Shaping a minibinder against a Clostridium UPF0237 protein

A lone tyrosine stands out at this site, sitting on a β-strand among isoleucines, threonines and a few charged residues, with a short helix nearby. The target is the UPF0237 protein SAMN02745163_00613 from Clostridium, possibly just one domain of it, and the binder is a helical miniprotein of 92 residues.

Target sequence: MKAVVTVIGKDRVGIIYDVSKILAESDINIINISQTIMDGYFTMIMITEIDNSTKNISEIKDIFDKFSKNSNLDVKVQHEDIFNSMHKI

Starting binder: SLAEYLVIAENFLESIAKRTKDARLVRKLEAIVEDLANGKEMSEGEFERRVQDALRRARKDPNPEVRELARALAAQLRVTRREVEAARRAAQ

A model of the two together, with the target as the first chain:
Amino acid sequence: MKAVVTVIGKDRVGIIYDVSKILAESDINIINISQTIMDGYFTMIMITEIDNSTKNISEIKDIFDKFSKNSNLDVKVQHEDIFNSMHKI
Amino acid sequence: SLAEYLVIAENFLESIAKRTKDARLVRKLEAIVEDLANGKEMSEGEFERRVQDALRRARKDPNPEVRELARALAAQLRVTRREVEAARRAAQ
Repeated sequence: MKAVVTVIGKDRVGIIYDVSKILAESDINIINISQTIMDGYFTMIMITEIDNSTKNISEIKDIFDKFSKNSNLDVKVQHEDIFNSMHKI
Repeated sequence: SLAEYLVIAENFLESIAKRTKDARLVRKLEAIVEDLANGKEMSEGEFERRVQDALRRARKDPNPEVRELARALAAQLRVTRREVEAARRAAQ
């Protein structure tokens, strides 16, 4: 099962490290990263594999929600099925 | 990709909605996000028109964070359009 992790926020040192640390601590593999900085805002999409994770997608969402509140970043975790829904546009 | 663009756009729209006190702006943003989530058919042009309309309002918001988010999403939209156009041209 794959999860899509999106990150937006003001660019600063350590964003990728902070997000990747949470993923590594949860035994989540990163399959693909796409990252851009636009007008001082950091944007990143990570495609992850969570099959071997110690946590389910709901627990992962909760961890990143708490991280978002503490870091001035907006992090969302969505199931890969979100891409299928977006193709309708 | 278009799917990646839509996911990023949704994240920005929700971030603006969380920070603004402008109820009309919130309603515009939530309507767009809800239509995306429900898989409503919407042309690419209609989606961009609705987003740009909301961003015109957001860039005048009293909250500087809302204004900054609006400018960043507008910049992302321009890059995404150029990437899609370049990919279309390369496939010819």

Every structure and every effect on binding here is a computational call, not a measurement. Each round makes one or more swaps in the incumbent, the best binder so far, and is judged against it.

Round 1. After I8V, the binder is predicted to hold the target about as tightly as the incumbent does. Binder Ile8, on helix 1, rests against target Ile45. Valine keeps that contact and adds target Thr43, while binder Phe12 loses target Tyr41. The extra carbon of isoleucine seems dispensable, and the incumbent stays.

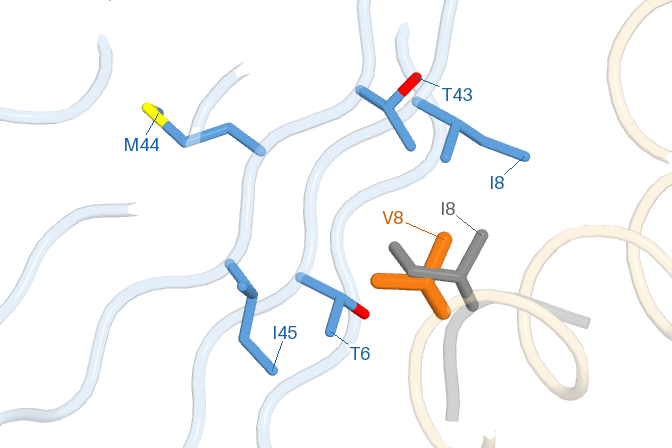
I8V near target Thr43 and Ile45, with the old side chain in gray, the new one in orange and target residues in blue. The close-ups each come from a single predicted structure, whose polar contacts are dashed; a bond that most other predictions lack is treated as absent in the text.

Round 2. With N11V, the modelled interface is likely better than the incumbent's. Binder Asn11, on helix 1, hydrogen-bonds to target Thr6 and touches target Ile8. Valine gives up the bond but packs against both, and against target Lys76 too. This patch probably prefers a compact nonpolar group to an amide that is costly to strip of water. N11V is carried forward.

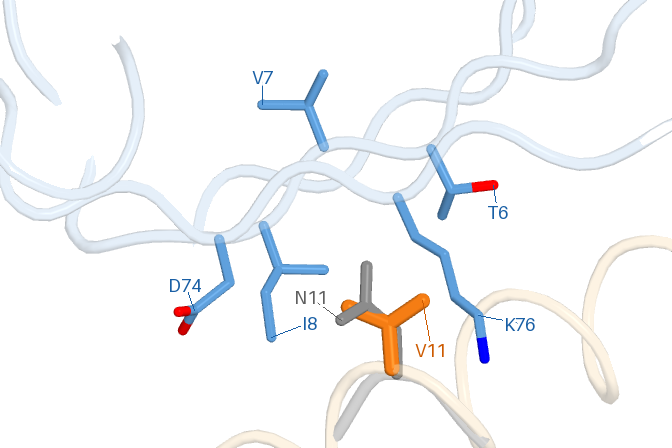
N11V beside target Thr6, Ile8, Asp74 and Lys76.

Round 3. The swap is A87K, and predicted binding holds level. Neither alanine nor lysine makes steady contact with the target from this spot on helix 4, so the added charge has no obvious partner. The swap is not kept.

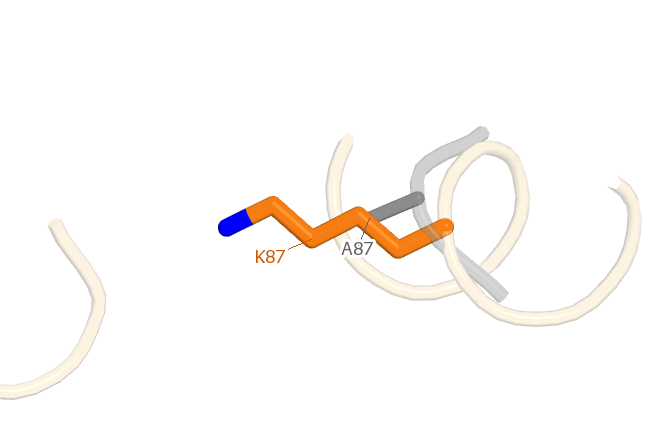
A87K, with no target residue close enough to draw.

Round 4. The F12I, L69R double mutant should bind much as the incumbent does. On helix 1, binder Phe12 spans target Ile8, Tyr41 and Thr43, whereas isoleucine reaches only Ile8. On helix 4, Arg69 keeps leucine's contact with target Tyr41 and adds a salt bridge to target Asp74. Elsewhere, binder Val7, Glu10 and Leu36 lose target Thr6, Lys76 and Met86, respectively. The new bridge may offset the losses, but the two effects cannot be separated. Neither swap is kept.

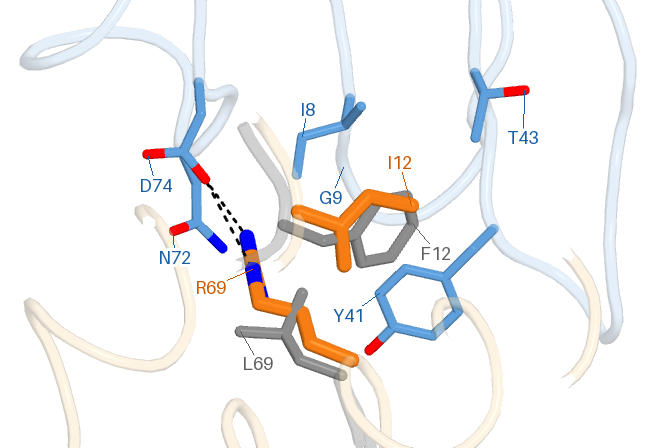
F12I and L69R among target Ile8, Tyr41, Thr43 and Asp74.

Round 5. K18E with A72M computes as negative for binding. Binder Lys18, on helix 1, forms a salt bridge with target Asp74, and glutamate puts a like charge there instead. Met72, on helix 4, extends alanine's contact with target Tyr41 to Asp39, which also pairs with binder Arg71. Repulsion is the likelier cause, though neither swap is tested alone. Both are dropped.

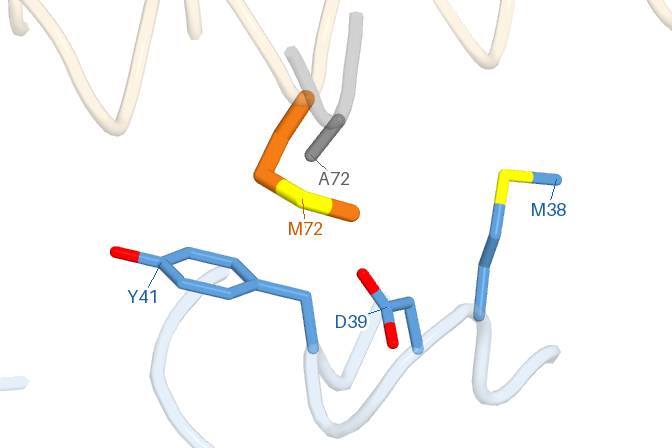
A72M next to target Met38, Asp39 and Tyr41.

Round 6. After S15I and A37K, the binder is expected to grip more tightly than the incumbent. On helix 1, Ile15 trades serine's hydrogen bond to target Asp74 for packing against Asp74 and target Ile8. On helix 2, Ala37 only grazes target Ser85, while Lys37 makes a backbone hydrogen bond to it, despite lying near the like charge of target Lys76. Binder Glu4 gains a hydrogen bond to target Ser34, and binder Val7, Glu10 and Phe12 each shed a contact. Better cover for target Ile8 is a plausible reason, but the credit belongs to the pair. Both are carried forward.

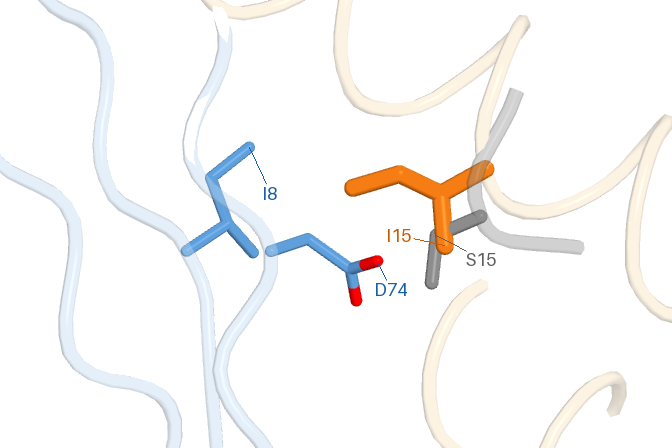
S15I beside target Ile8 and Asp74.

Round 7. With I8V on this newer background, the modelled interface is likely on a par with the incumbent's. Both side chains touch target Ile45, and binder Glu14 stops packing against target Lys76. Again the position seems content with either residue, and the incumbent stands.

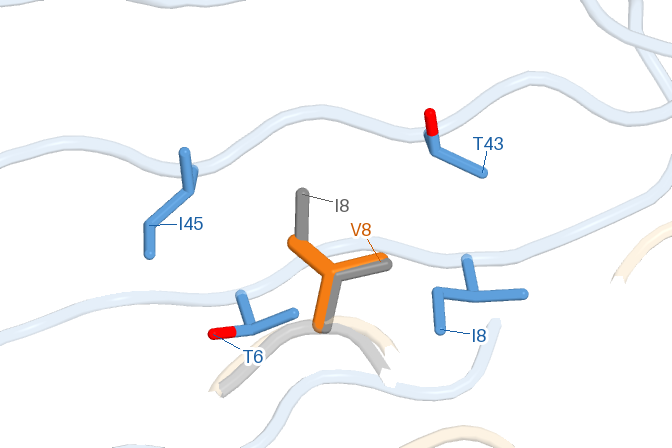
I8V facing target Thr6, Ile8, Thr43 and Ile45.

Round 8. A87K comes up again, and computed binding is unchanged. This helix 4 position still has no lasting contact with the target, whichever residue it carries. The swap is set aside.

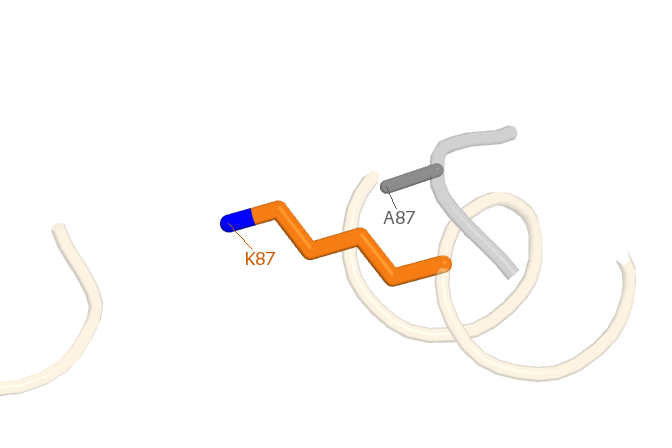
A87K, shown without target residues because none is near enough.

Round 9. The A23R mutant should bind about as avidly as the incumbent. Neither residue engages the target from this part of helix 2, though binder Glu14 loses its packing on target Lys76. The arginine appears to add nothing and is not kept.

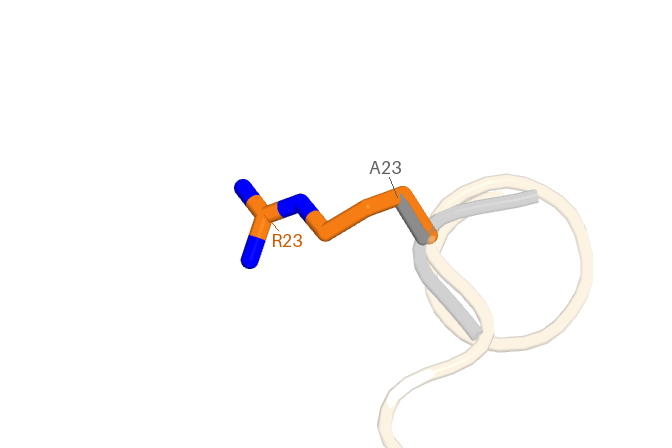
A23R, with no target residue within drawing distance.

Round 10. A70V computes as positive for binding. Neither alanine nor valine at this helix 4 position steadily touches the target, and the only change is that binder Glu14 no longer packs on target Lys76. The contacts do not explain the gain, although valine might steady the binder's own fold. A70V joins the incumbent.

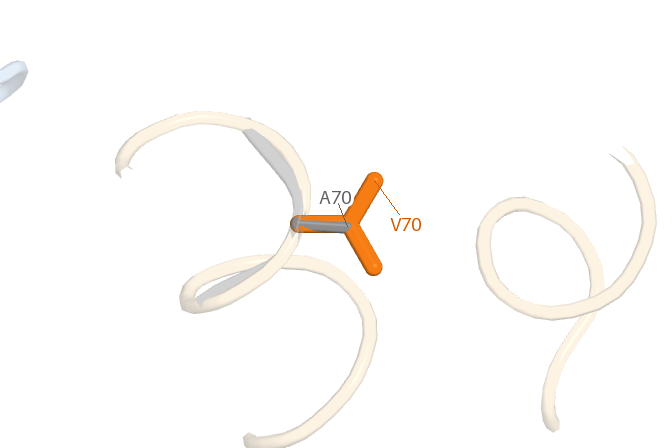
A70V, with no target residue close enough to show.

Round 11. After I8V, A31R, V79A and A87K together, the binder is predicted to hold on more tightly than the incumbent. Binder Val8 keeps target Ile45, while Arg31 on helix 2 and Lys87 on helix 4 make no steady target contact. Shrinking binder Val79 to alanine, also on helix 4, leaves it just brushing target Met38. I8V and A87K were neutral alone, which points to the other two swaps or to the combination, but no new contact accounts for the gain. All four are carried forward.

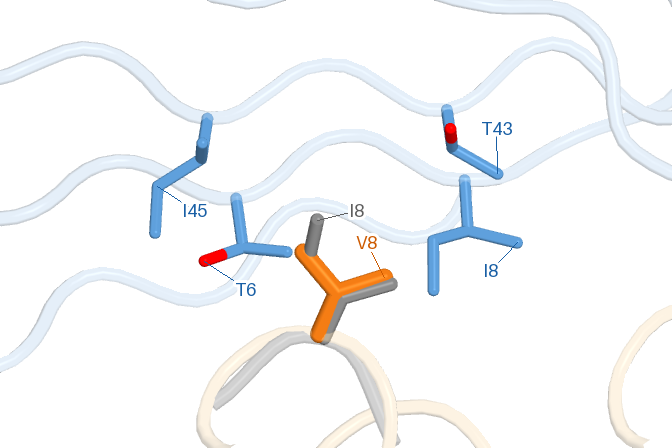
I8V against target Thr6, Ile8, Thr43 and Ile45.

Round 12. With V8S, V11S, I15F and G39E, the modelled interface is likely far worse than the incumbent's. Binder Ser8 still meets target Ile45, but Ser11 loses target Ile8 and hydrogen-bonds to target Gln78. Phe15 spreads beyond isoleucine's contacts onto target Thr6 and Lys76. In a binder loop, Gly39 skims target Ser85 and Lys88, whereas Glu39 leans on Ser85. The whole binder shifts: its Ala3 and Glu4 leave target Phe83, and Glu4 moves from target Ile45 toward Ile47 and the like-charged Glu80. Two polar residues and a bulky ring probably upset the fit to the strands, though no single swap can be blamed. All are discarded.

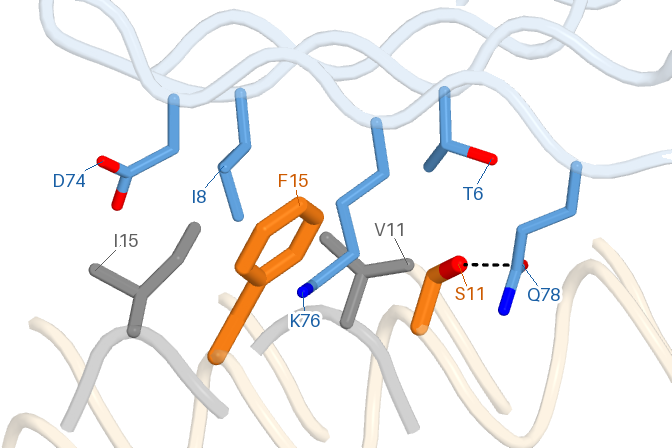
V11S and I15F near target Thr6, Ile8, Asp74, Lys76 and Gln78.

Round 13. The swap is E4N, and predicted binding worsens. Binder Glu4, early in helix 1, lies against target Ile45 and Phe83, but the shorter asparagine reaches only Ile45. Binder Lys18 also loses its salt bridge to target Asp74. Glutamate's length may matter here as much as its charge, and Glu4 stays.

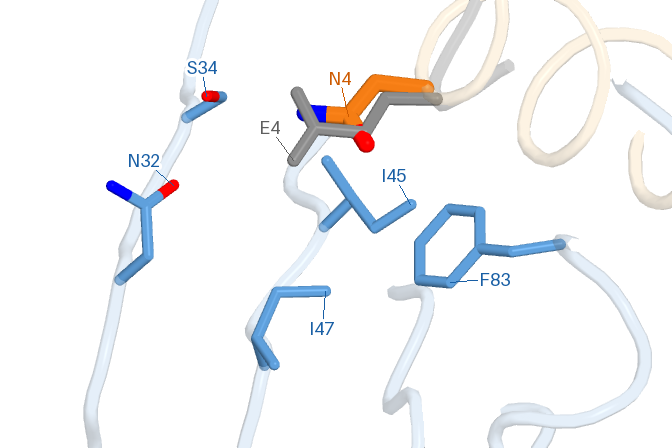
E4N among target Ser34, Ile45, Ile47 and Phe83.

Round 14. The E14D mutant should bind far less avidly than the incumbent. Either acid at this helix 1 position forms a salt bridge with target Lys76. With aspartate, binder Glu10 also pairs with Lys76, while binder Lys18 loses target Asp74. That seems little for so large a drop, so aspartate's shorter reach and poorer fit in helices may contribute. Glu14 stays.

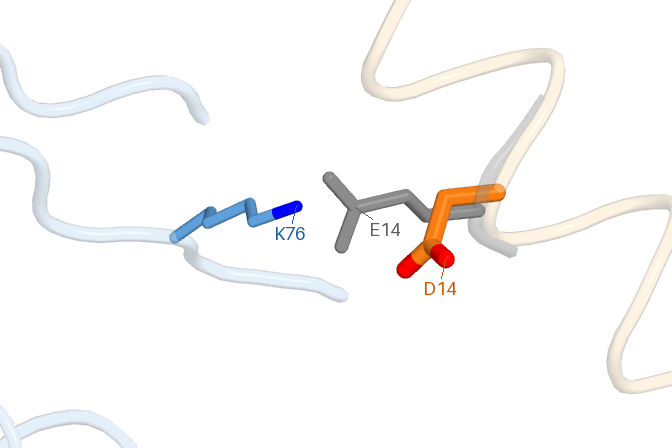
E14D opposite target Lys76.

Round 15. V8I computes as flat for binding. Restoring isoleucine leaves the contact with target Ile45 intact, suggesting that valine here is not the source of the gain in round 11. The incumbent keeps Val8.

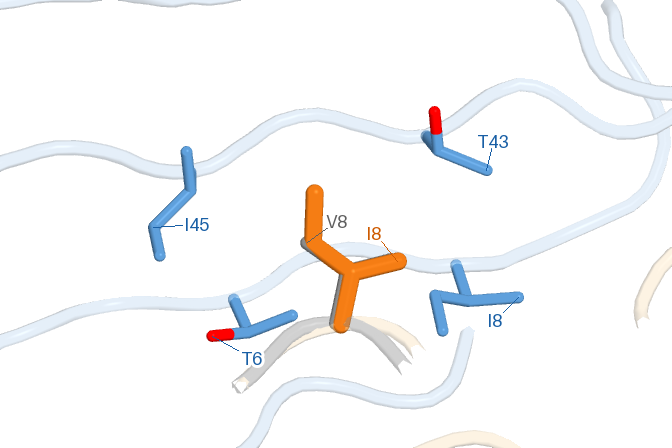
V8I beside target Thr6, Ile8, Thr43 and Ile45.

Round 16. After F12L, the binder is predicted to hold the target far more loosely than the incumbent does. Binder Phe12 covers target Ile8 and Thr43, and leucine retains only Ile8. The binder shifts, with its Glu4 and Val7 leaving target Ile45, Glu4 also leaving Phe83, and its N-terminus settling against target Glu80. The ring may help seat helix 1. Isoleucine was tolerated in round 4, but alongside L69R and on an earlier background, so an aromatic is not shown to be essential. Phe12 stays.

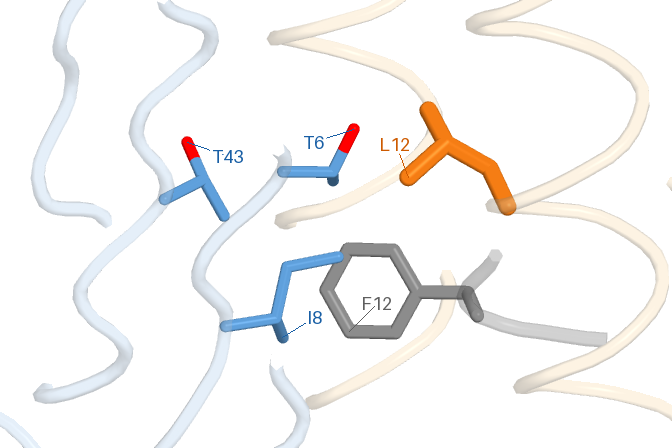
F12L near target Thr6, Ile8 and Thr43.

Round 17. With E65N and A79L, both on helix 4, the modelled interface is likely worse than the incumbent's. Binder position 65 only grazes target Tyr41 as either residue. Leu79, despite its size, loses alanine's faint contact with target Met38, and binder Lys37 comes off target Ile82. These small changes do not clearly explain the result or single out a swap. Both are dropped.

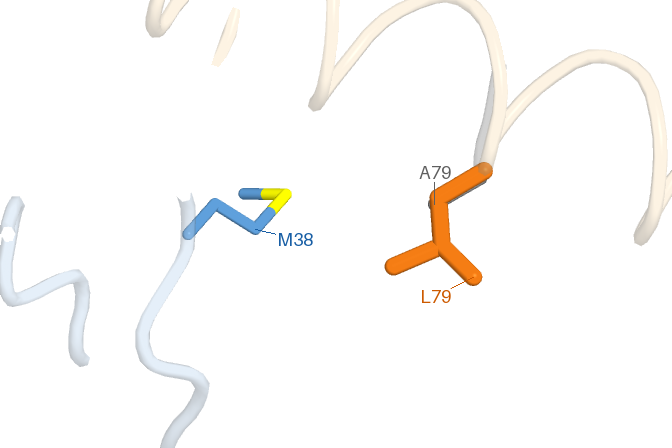
A79L near target Met38.

Round 18. The swap is V8L, and predicted binding falls sharply. Binder Leu8 keeps target Ile45 and adds Thr43, but binder Glu4 loses Ile45. Since the equally large isoleucine is tolerated, shape is the likelier issue: leucine branches one carbon farther out and may sit awkwardly against the strand. Val8 stays.

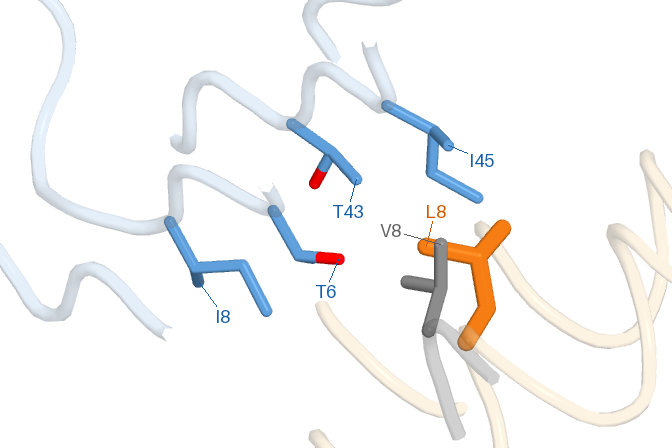
V8L against target Thr6, Ile8, Thr43 and Ile45.

The best design overall is the one from round 11, carrying I8V, N11V, S15I, A31R, A37K, A70V, V79A and A87K. It is predicted to bind far better than the starting design, with a confidently modelled interface.

Final binder: SLAEYLVVAEVFLEIIAKRTKDARLVRKLERIVEDLKNGKEMSEGEFERRVQDALRRARKDPNPEVRELVRALAAQLRATRREVEAKRRAAQ

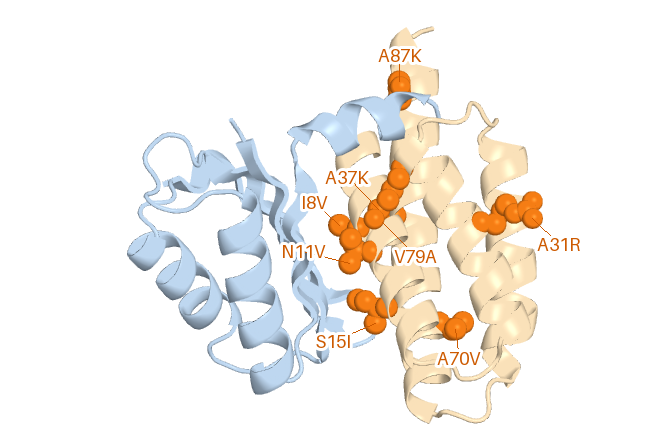
The final complex, with the target in pale blue, the binder in pale orange and side chains that differ from the start as orange spheres.

The predictions favor a binder whose helix 1 lays a close-fitting nonpolar face across target Thr6, Ile8, Thr43 and Ile45. On the binder, that means valine or isoleucine at 8, valine at 11, phenylalanine at 12 and probably isoleucine at 15. Beside that face, they favor long charged side chains: binder Glu14 for target Lys76, Lys18 for target Asp74, and Glu4 reaching across target Ile45 and Phe83.

Binder Ala3, Leu6, Val7 and Leu36 cover the nonpolar patch of target Ile82, Phe83, Met86 and Ile89, while helix 4 meets target Met38 and Tyr41. Those contacts are less directly tested. Binder Val70 is also favored, without any steady target contact.

The predictions argue against leucine at binder positions 8 or 12, aspartate at 14 and asparagine at 4. Less certainly, since these come bundled with other swaps, they also disfavor serines in the nonpolar face and an acid facing target Asp74.